Researcher: The target is the cell division protein ZapA from Peptoclostridium: MGIKITNELVKFVYLNTPDKCAVERELDRLYDIISNNLSKAKSVRDLKNAQSDFDMLMQISEVLKLRGDFESDEIDKYIQKSSVLIEKLEIKREYIRRKRSYSGIYIYA

The starting minibinder is: SDLFKNVSEENFDEETKEHAKRIVELARKYVKEHPPSELKELLKKSLKVYKSLSRNAPNVTKLELSSAIMQLMRSLAKVIVDD

In silico complex, binder last:
Amino acid sequence: MGIKITNELVKFVYLNTPDKCAVERELDRLYDIISNNLSKAKSVRDLKNAQSDFDMLMQISEVLKLRGDFESDEIDKYIQKSSVLIEKLEIKREYIRRKRSYSGIYIYA
Amino acid sequence: SDLFKNVSEENFDEETKEHAKRIVELARKYVKEHPPSELKELLKKSLKVYKSLSRNAPNVTKLELSSAIMQLMRSLAKVIVDD
């Protein structure tokens, strides 16, 4: 996408999408993209890009509030998915930090 | 899970809102001045409060607290990467 996405544009799109299932599918897709990008990340720059996407996704919580058609169980789902991403980010940041400092070989396959 | 009991909507709502507001304000302050471990601890406590809300809790209250928790996650993610 060549146009910078702002909070207001994101809010407008998600607030005006009448099909709740379409909103849920798009959110799930975004969570999957960030998770995959964290798994493939090799540098702090990659992590910063993923964190920037995560920041936009977290601002979607305002949209869920304004829509009014999301139940608490659905909100719990996104809080849990967000917690998982934070854990992945932290683990990956530490891995990159250790690789830079001690050239430790990490075997994880 | 007894931190917030069945909603006596008046009292429960006010205490829950005030607790969530304090969490948000602390997170905003601590992002500037505190290490990642304190933000993680505040997030853990906030999630405990959120999970302890009963099914009878007003949806508005759960949404306000979820917004605060997600703002804590935003702050923590920035600190993790920038550290």

Modeller: All structures and binding effects here are computed, and would need confirming by experiment.

Researcher: Is the binder's E64P variant predicted to outperform the starting design?

Modeller: No, it underperforms badly. Glu64, in the binder's third helix, only grazes the target's Lys65, yet the variant has no reliably modelled complex. Proline lacks a backbone amide hydrogen, so it probably disrupts the helix.

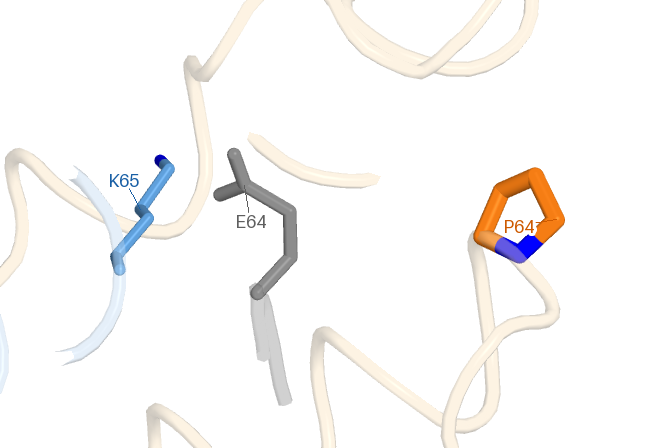
E64P overlaid on the earlier pose near target Lys65, with the old side chain gray, the new one orange and target residues blue. The close-ups each come from a single predicted structure, whose polar contacts are dashed; a bond that most other predictions lack is treated as absent in the text.

Researcher: Are M73E and V81M together tolerated without loss of predicted affinity?

Modeller: No, much is lost, and the binder finds no convincing placement. In helix 3, Met73 rests against the target's Phe54, Ser82, Ser83 and Ile86, while Val81 nestles among its Leu47, Lys48, Gln51 and Leu89. Burying a charge or crowding valine's space could each be responsible.

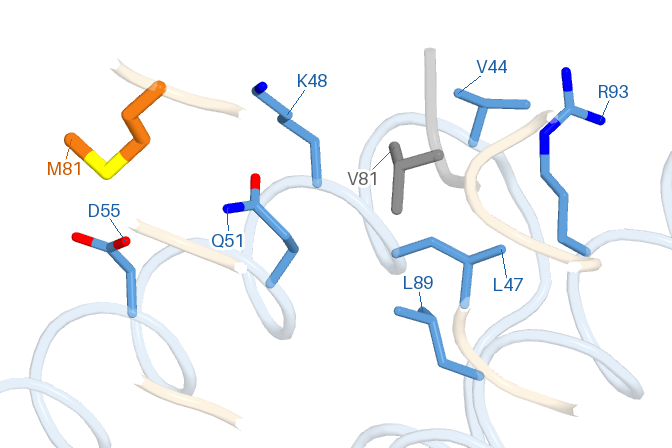
V81M overlaid on the earlier pose, among target Leu47, Lys48, Gln51 and Leu89.

Researcher: Does M70Q leave predicted binding unchanged?

Modeller: No, it goes up, and this variant becomes the current lead. Met70 in helix 3 lies against the target's Met58, Ser61, Tyr78 and Ile79. Glutamine keeps the Met58 and Ile79 contacts and hydrogen-bonds to Ser61 and Lys65, while the binder's Ser66 and Ser67 also gain bonds to Lys65. That polar network seems to outweigh some lost packing.

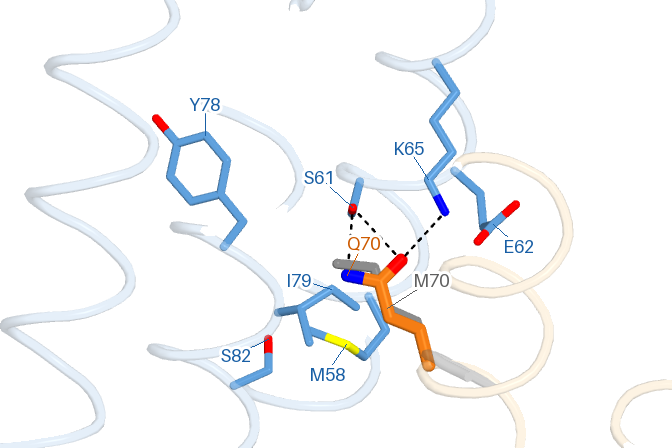
M70Q with target Met58, Ser61, Lys65 and Ile79.

Researcher: Up, down or flat: how do S67E and D82E affect predicted binding?

Modeller: Down. In helix 3, Ser67 hydrogen-bonds to the target's Glu62 and Lys65, and Asp82 forms a salt bridge with its Lys48. The longer glutamates merely brush those lysines, and nearby packing against the target's Ile75 and Ile79 lapses. Reach seems to matter as well as charge.

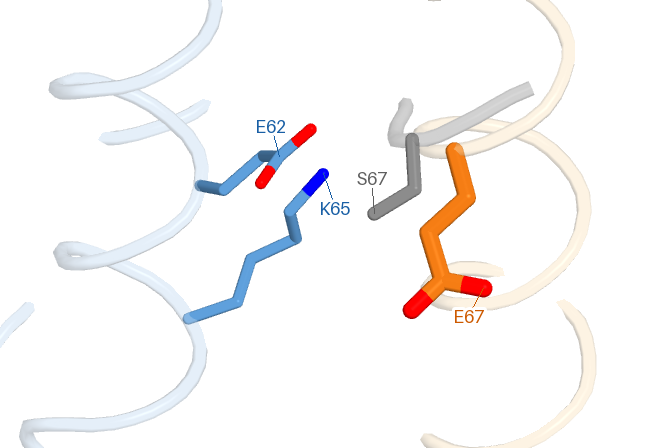
S67E beside target Glu62 and Lys65.

Researcher: Is a variant with L63M and S66P expected to beat the current lead?

Modeller: No, it falls far short and has no dependable pose. Leu63 leans on the target's Lys65 and Ile75, and Ser66 bonds to Lys65 and touches Ile79. Proline removes that hydroxyl and may kink helix 3, though methionine could share the blame.

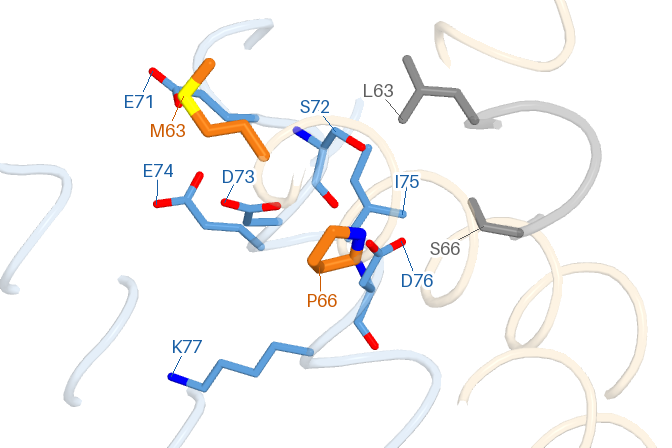
L63M and S66P overlaid on the earlier pose, near target Ser72, Ile75 and Asp76.

Researcher: Does predicted affinity survive L43S with L47M?

Modeller: No, it drops sharply, with no credible complex. In the binder's second helix, Leu43 has no lasting target contact and Leu47 only skims the target's Ile79 and Ser83. The contacts explain little; these leucines may support the binder's own core.

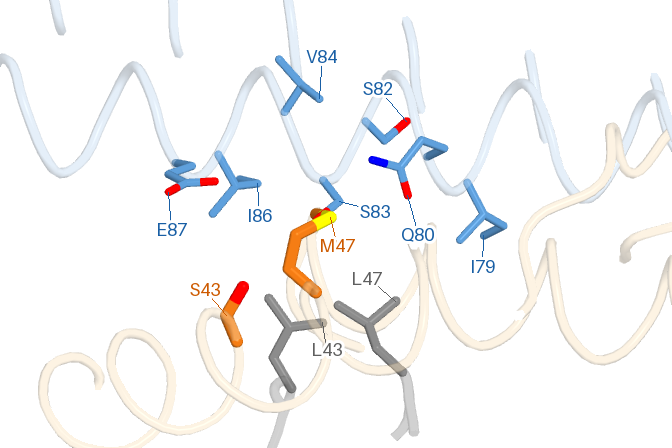
L43S and L47M overlaid on the earlier pose, near target Ile79 and Ser83.

Researcher: Do Y50F and D82T leave modelled binding as it is?

Modeller: No, it falls steeply, and the placement becomes uncertain. Tyr50 in helix 2 touches the target's Asp76 and Ile79 and hydrogen-bonds to Asp76. Phenylalanine lacks its hydroxyl, and threonine lacks the charge that pairs Asp82 with the target's Lys48. Either loss could matter.

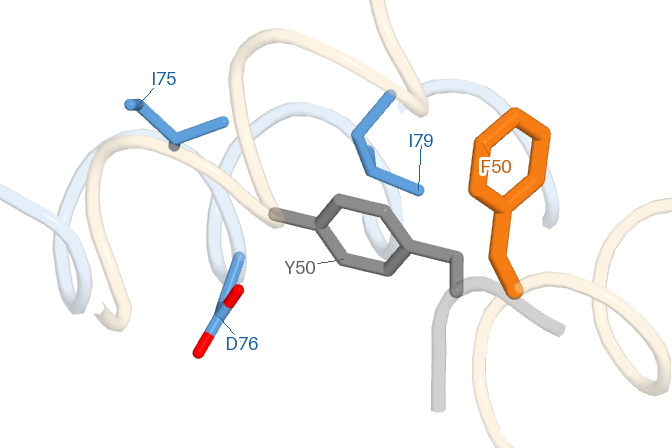
Y50F overlaid on the earlier pose, beside target Ile75, Asp76 and Ile79.

Researcher: Is the prediction for R74Y up, down or flat?

Modeller: Far down. Arg74 in helix 3 makes a salt bridge with the target's Asp55 and lies along its Met58. Tyrosine touches both, plus Ile5, but cannot pair charges. The binder also loses its bonds from Ser67 to Lys65, Gln70 to Ser61 and Asp82 to Lys48, suggesting that arginine steadies the whole helix on the target.

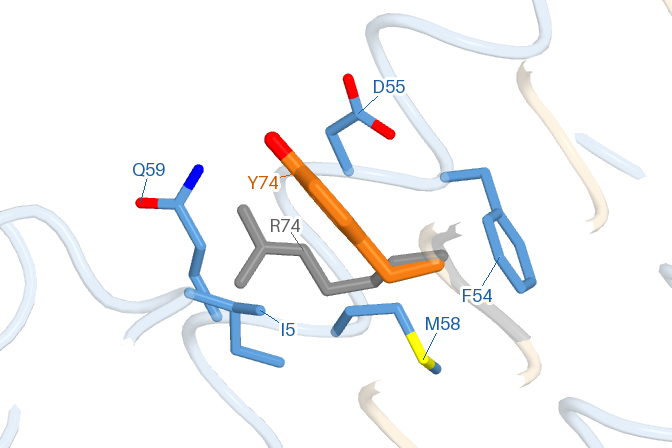
R74Y with target Ile5, Asp55 and Met58.

Researcher: Should L47E with A77K outperform the current lead in the predictions?

Modeller: No, it does far worse, and no trustworthy pose emerges. Ala77 in helix 3 sits against the target's Phe54, an awkward place for a long, charged lysine. Glutamate at the binder's position 47, which hardly meets the target, might separately unsettle the fold.

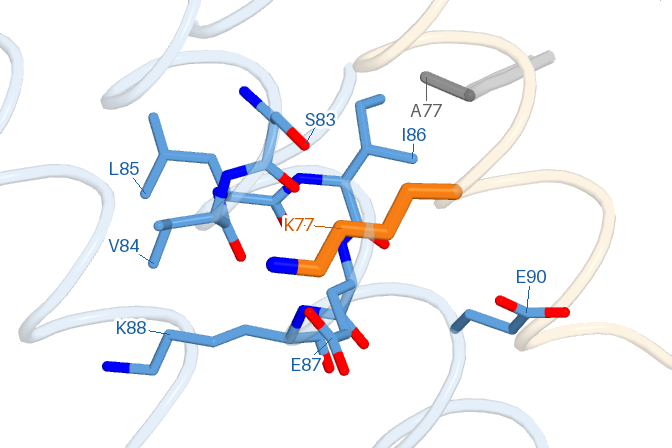
A77K overlaid on the earlier pose, near target Ile86, Glu87 and Glu90.

Researcher: Are L76V and A77I tolerated, going by computed affinity?

Modeller: No, affinity is lost. Valine, like the binder's Leu76, just grazes the target's Ile86. Isoleucine reaches beyond Phe54 to the target's Gln51, Ile86 and Leu89, but the binder's Met73 loses Phe54 and its Asp82 loses Lys48. The extra bulk may displace neighbours, or two beta-branched residues may strain helix 3.

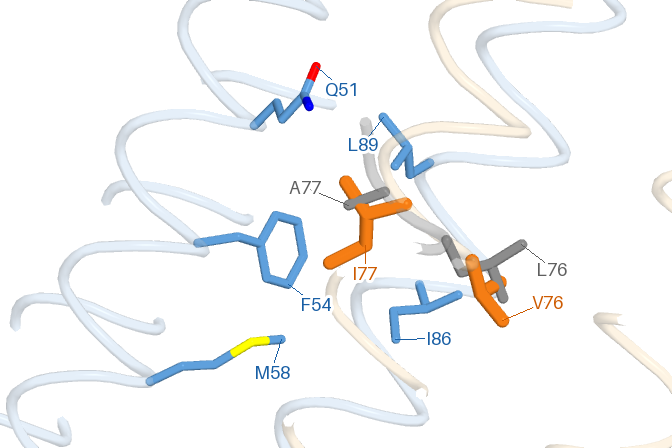
L76V and A77I with target Gln51, Phe54, Ile86 and Leu89.

Researcher: Is binding predicted to stay the same with V81H?

Modeller: No, it drops a long way, leaving no well-defined complex. Histidine is larger and more polar than valine, and probably fits poorly between the target's Leu47 and Leu89.

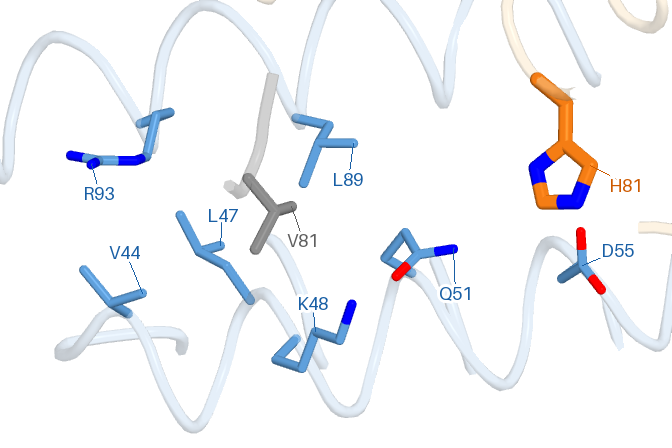
V81H overlaid on the earlier pose, among target Leu47, Gln51, Leu89 and Arg93.

Researcher: And V81A: up, down or flat in the model?

Modeller: Sharply down, again without a settled pose. Alanine could still make Val81's backbone hydrogen bond to the target's Arg93, but would leave the pocket underfilled. With histidine also failing, the site appears to need a close fit.

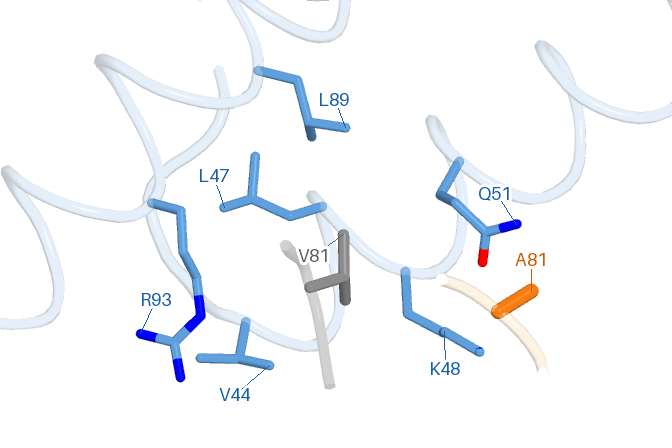
V81A overlaid on the earlier pose, among target Leu47, Lys48, Gln51 and Leu89.

Researcher: Does D13N outperform the current lead in predicted binding?

Modeller: No, they perform about alike, so the swap is not kept. Position 13 lies in a binder loop, where neither aspartate nor asparagine holds a persistent contact with the target.

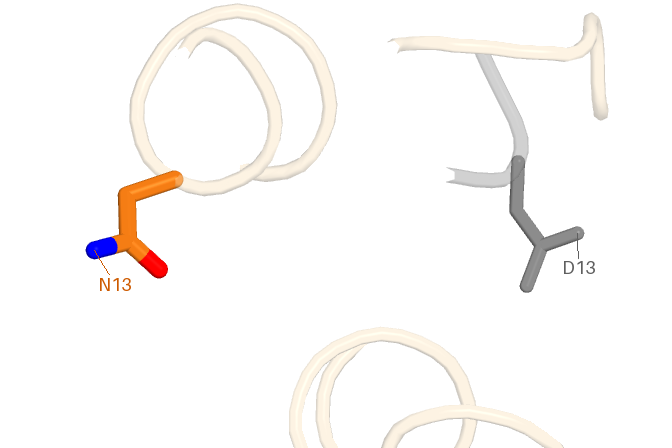
D13N with the old binder overlaid on the new pose, and no target residue near enough to draw.

Researcher: Can the binder take S67N and Q70I without losing predicted affinity?

Modeller: No, affinity declines. Asn67 keeps the bond to the target's Lys65 but drops Glu62. Ile70 touches the target's Met58, Ser61 and Glu62 but cannot make glutamine's hydrogen bonds. The binder's Gln71 and Arg74 pick up Glu62, which apparently does not make up for those bonds and for lost packing against the target's Ile75 and Ile79.

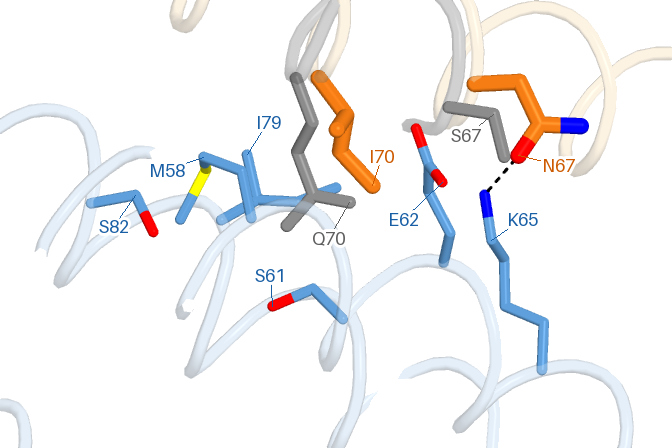
S67N and Q70I with target Met58, Ser61, Glu62 and Lys65.

Researcher: Does V81S leave computed binding unchanged?

Modeller: No, it falls heavily, and the binder has no reliable placement. Serine is small and polar, so it presumably cannot replace valine's nonpolar contact with the target's Leu47 and Leu89.

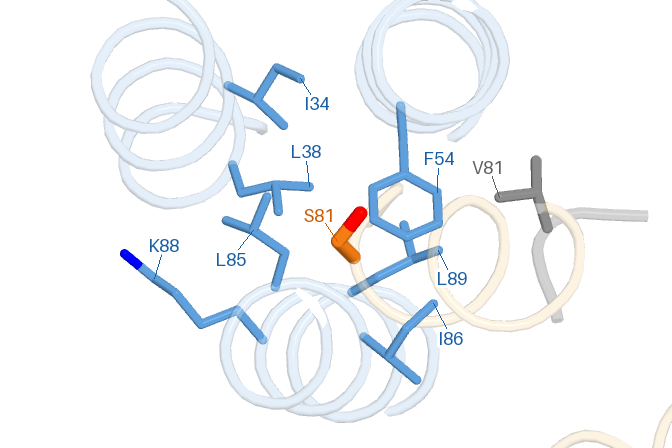
V81S overlaid on the earlier pose, near target Phe54, Ile86 and Leu89.

Researcher: Up, down or flat: what is predicted for D13N together with I69L?

Modeller: Up, and this becomes the current lead. Leu69 in helix 3 touches the target's Ile79 as isoleucine does, but the pose shifts. The binder's Asn13 and Thr16 now hydrogen-bond to the target's Asp76, and its Glu15 meets Gln80. In exchange, its Lys40 leaves Glu90 and its Tyr50 loses the bond to Asp76.

Since D13N alone changes little, I69L seems to be needed, either by itself or in partnership. Leucine may reseat the binder, with neutral asparagine then approaching Asp76 more easily than aspartate would.

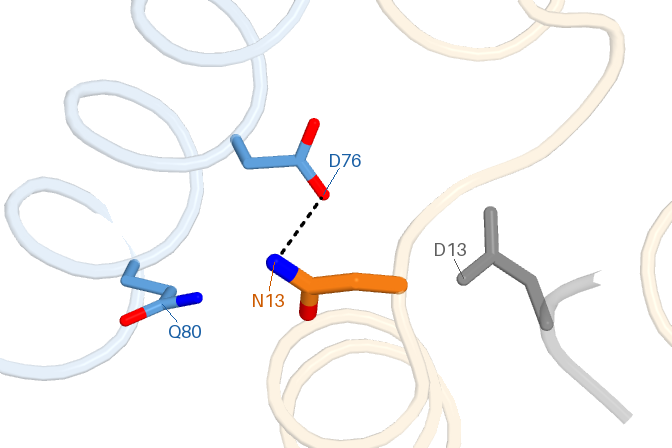
D13N near target Asp76 and Gln80, with the old binder overlaid on the new pose.

Researcher: Is I23N expected to bind better than the current lead?

Modeller: No, far worse, with no persuasive complex. Ile23 in the binder's first helix lies against the target's Ser83 and Ile86. Asparagine would put a polar amide on that largely nonpolar patch, probably without a good bonding partner.

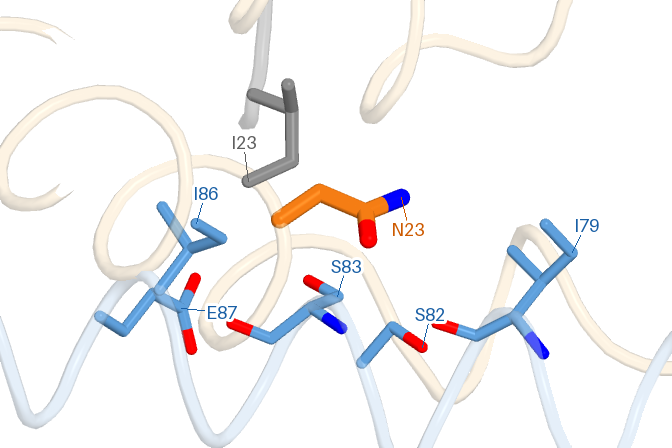
I23N overlaid on the earlier pose, near target Ser83 and Ile86.

Researcher: Are Y30N and M73W tolerated without a predicted cost in affinity?

Modeller: No, the cost is large. Tyr30 in helix 1 rests against the target's Glu90, and asparagine loses that contact. Trp73 keeps methionine's partners and adds the target's Ile79. The binder's Lys40 and Tyr50 regain their earlier bonds, but Asn13's backbone bond and Thr16's bond to Asp76 go, as does Glu15's contact with Gln80. Either swap might be nudging the binder back toward its earlier seating.

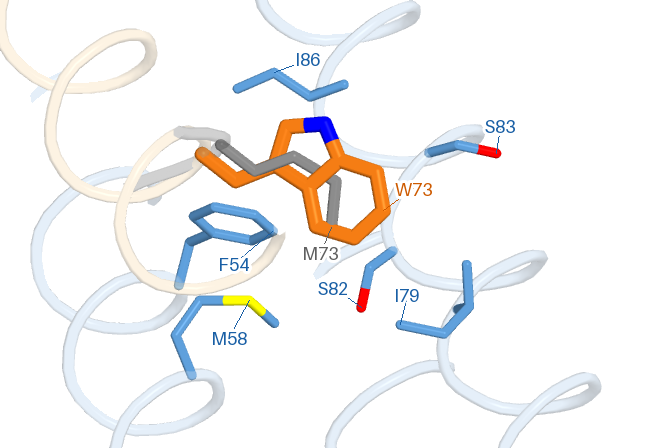
M73W with target Phe54, Ile79, Ser82, Ser83 and Ile86.

Researcher: Which design comes out best overall?

Modeller: The one carrying M70Q, D13N and I69L, which has a confidently modelled interface and is predicted to bind far better than the start: SDLFKNVSEENFNEETKEHAKRIVELARKYVKEHPPSELKELLKKSLKVYKSLSRNAPNVTKLELSSALQQLMRSLAKVIVDD

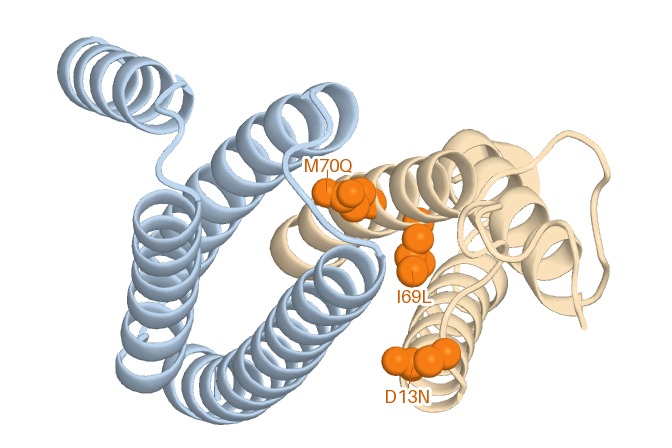
The final complex, with the target pale blue, the binder pale orange and the changed side chains as orange spheres.

Researcher: What does this target want from a binder?

Modeller: The predictions favor well-fitted nonpolar side chains along the target's helices: the binder's Val81 between Leu47 and Leu89, Met73 and a small Ala77 at Phe54, Ile23 at Ile86, and Leu69 at Ile79. Val81 tolerates none of the replacements tried.

Around these, they favor polar groups with suitable reach: the binder's Gln70, Ser66 and Ser67 facing Lys65 and Glu62, Arg74 paired with Asp55, Asp82 with Lys48, and Asn13 and Thr16 bonded to Asp76.

They disfavor prolines in helix 3, polar or charged groups on the nonpolar patches, and losing the charge at position 74. Variants that alter the binder's Leu43 and Leu47 or enlarge positions 73 and 77 also fare poorly, though only paired swaps support that. Extra contacts at one residue can come with the loss of more useful ones elsewhere.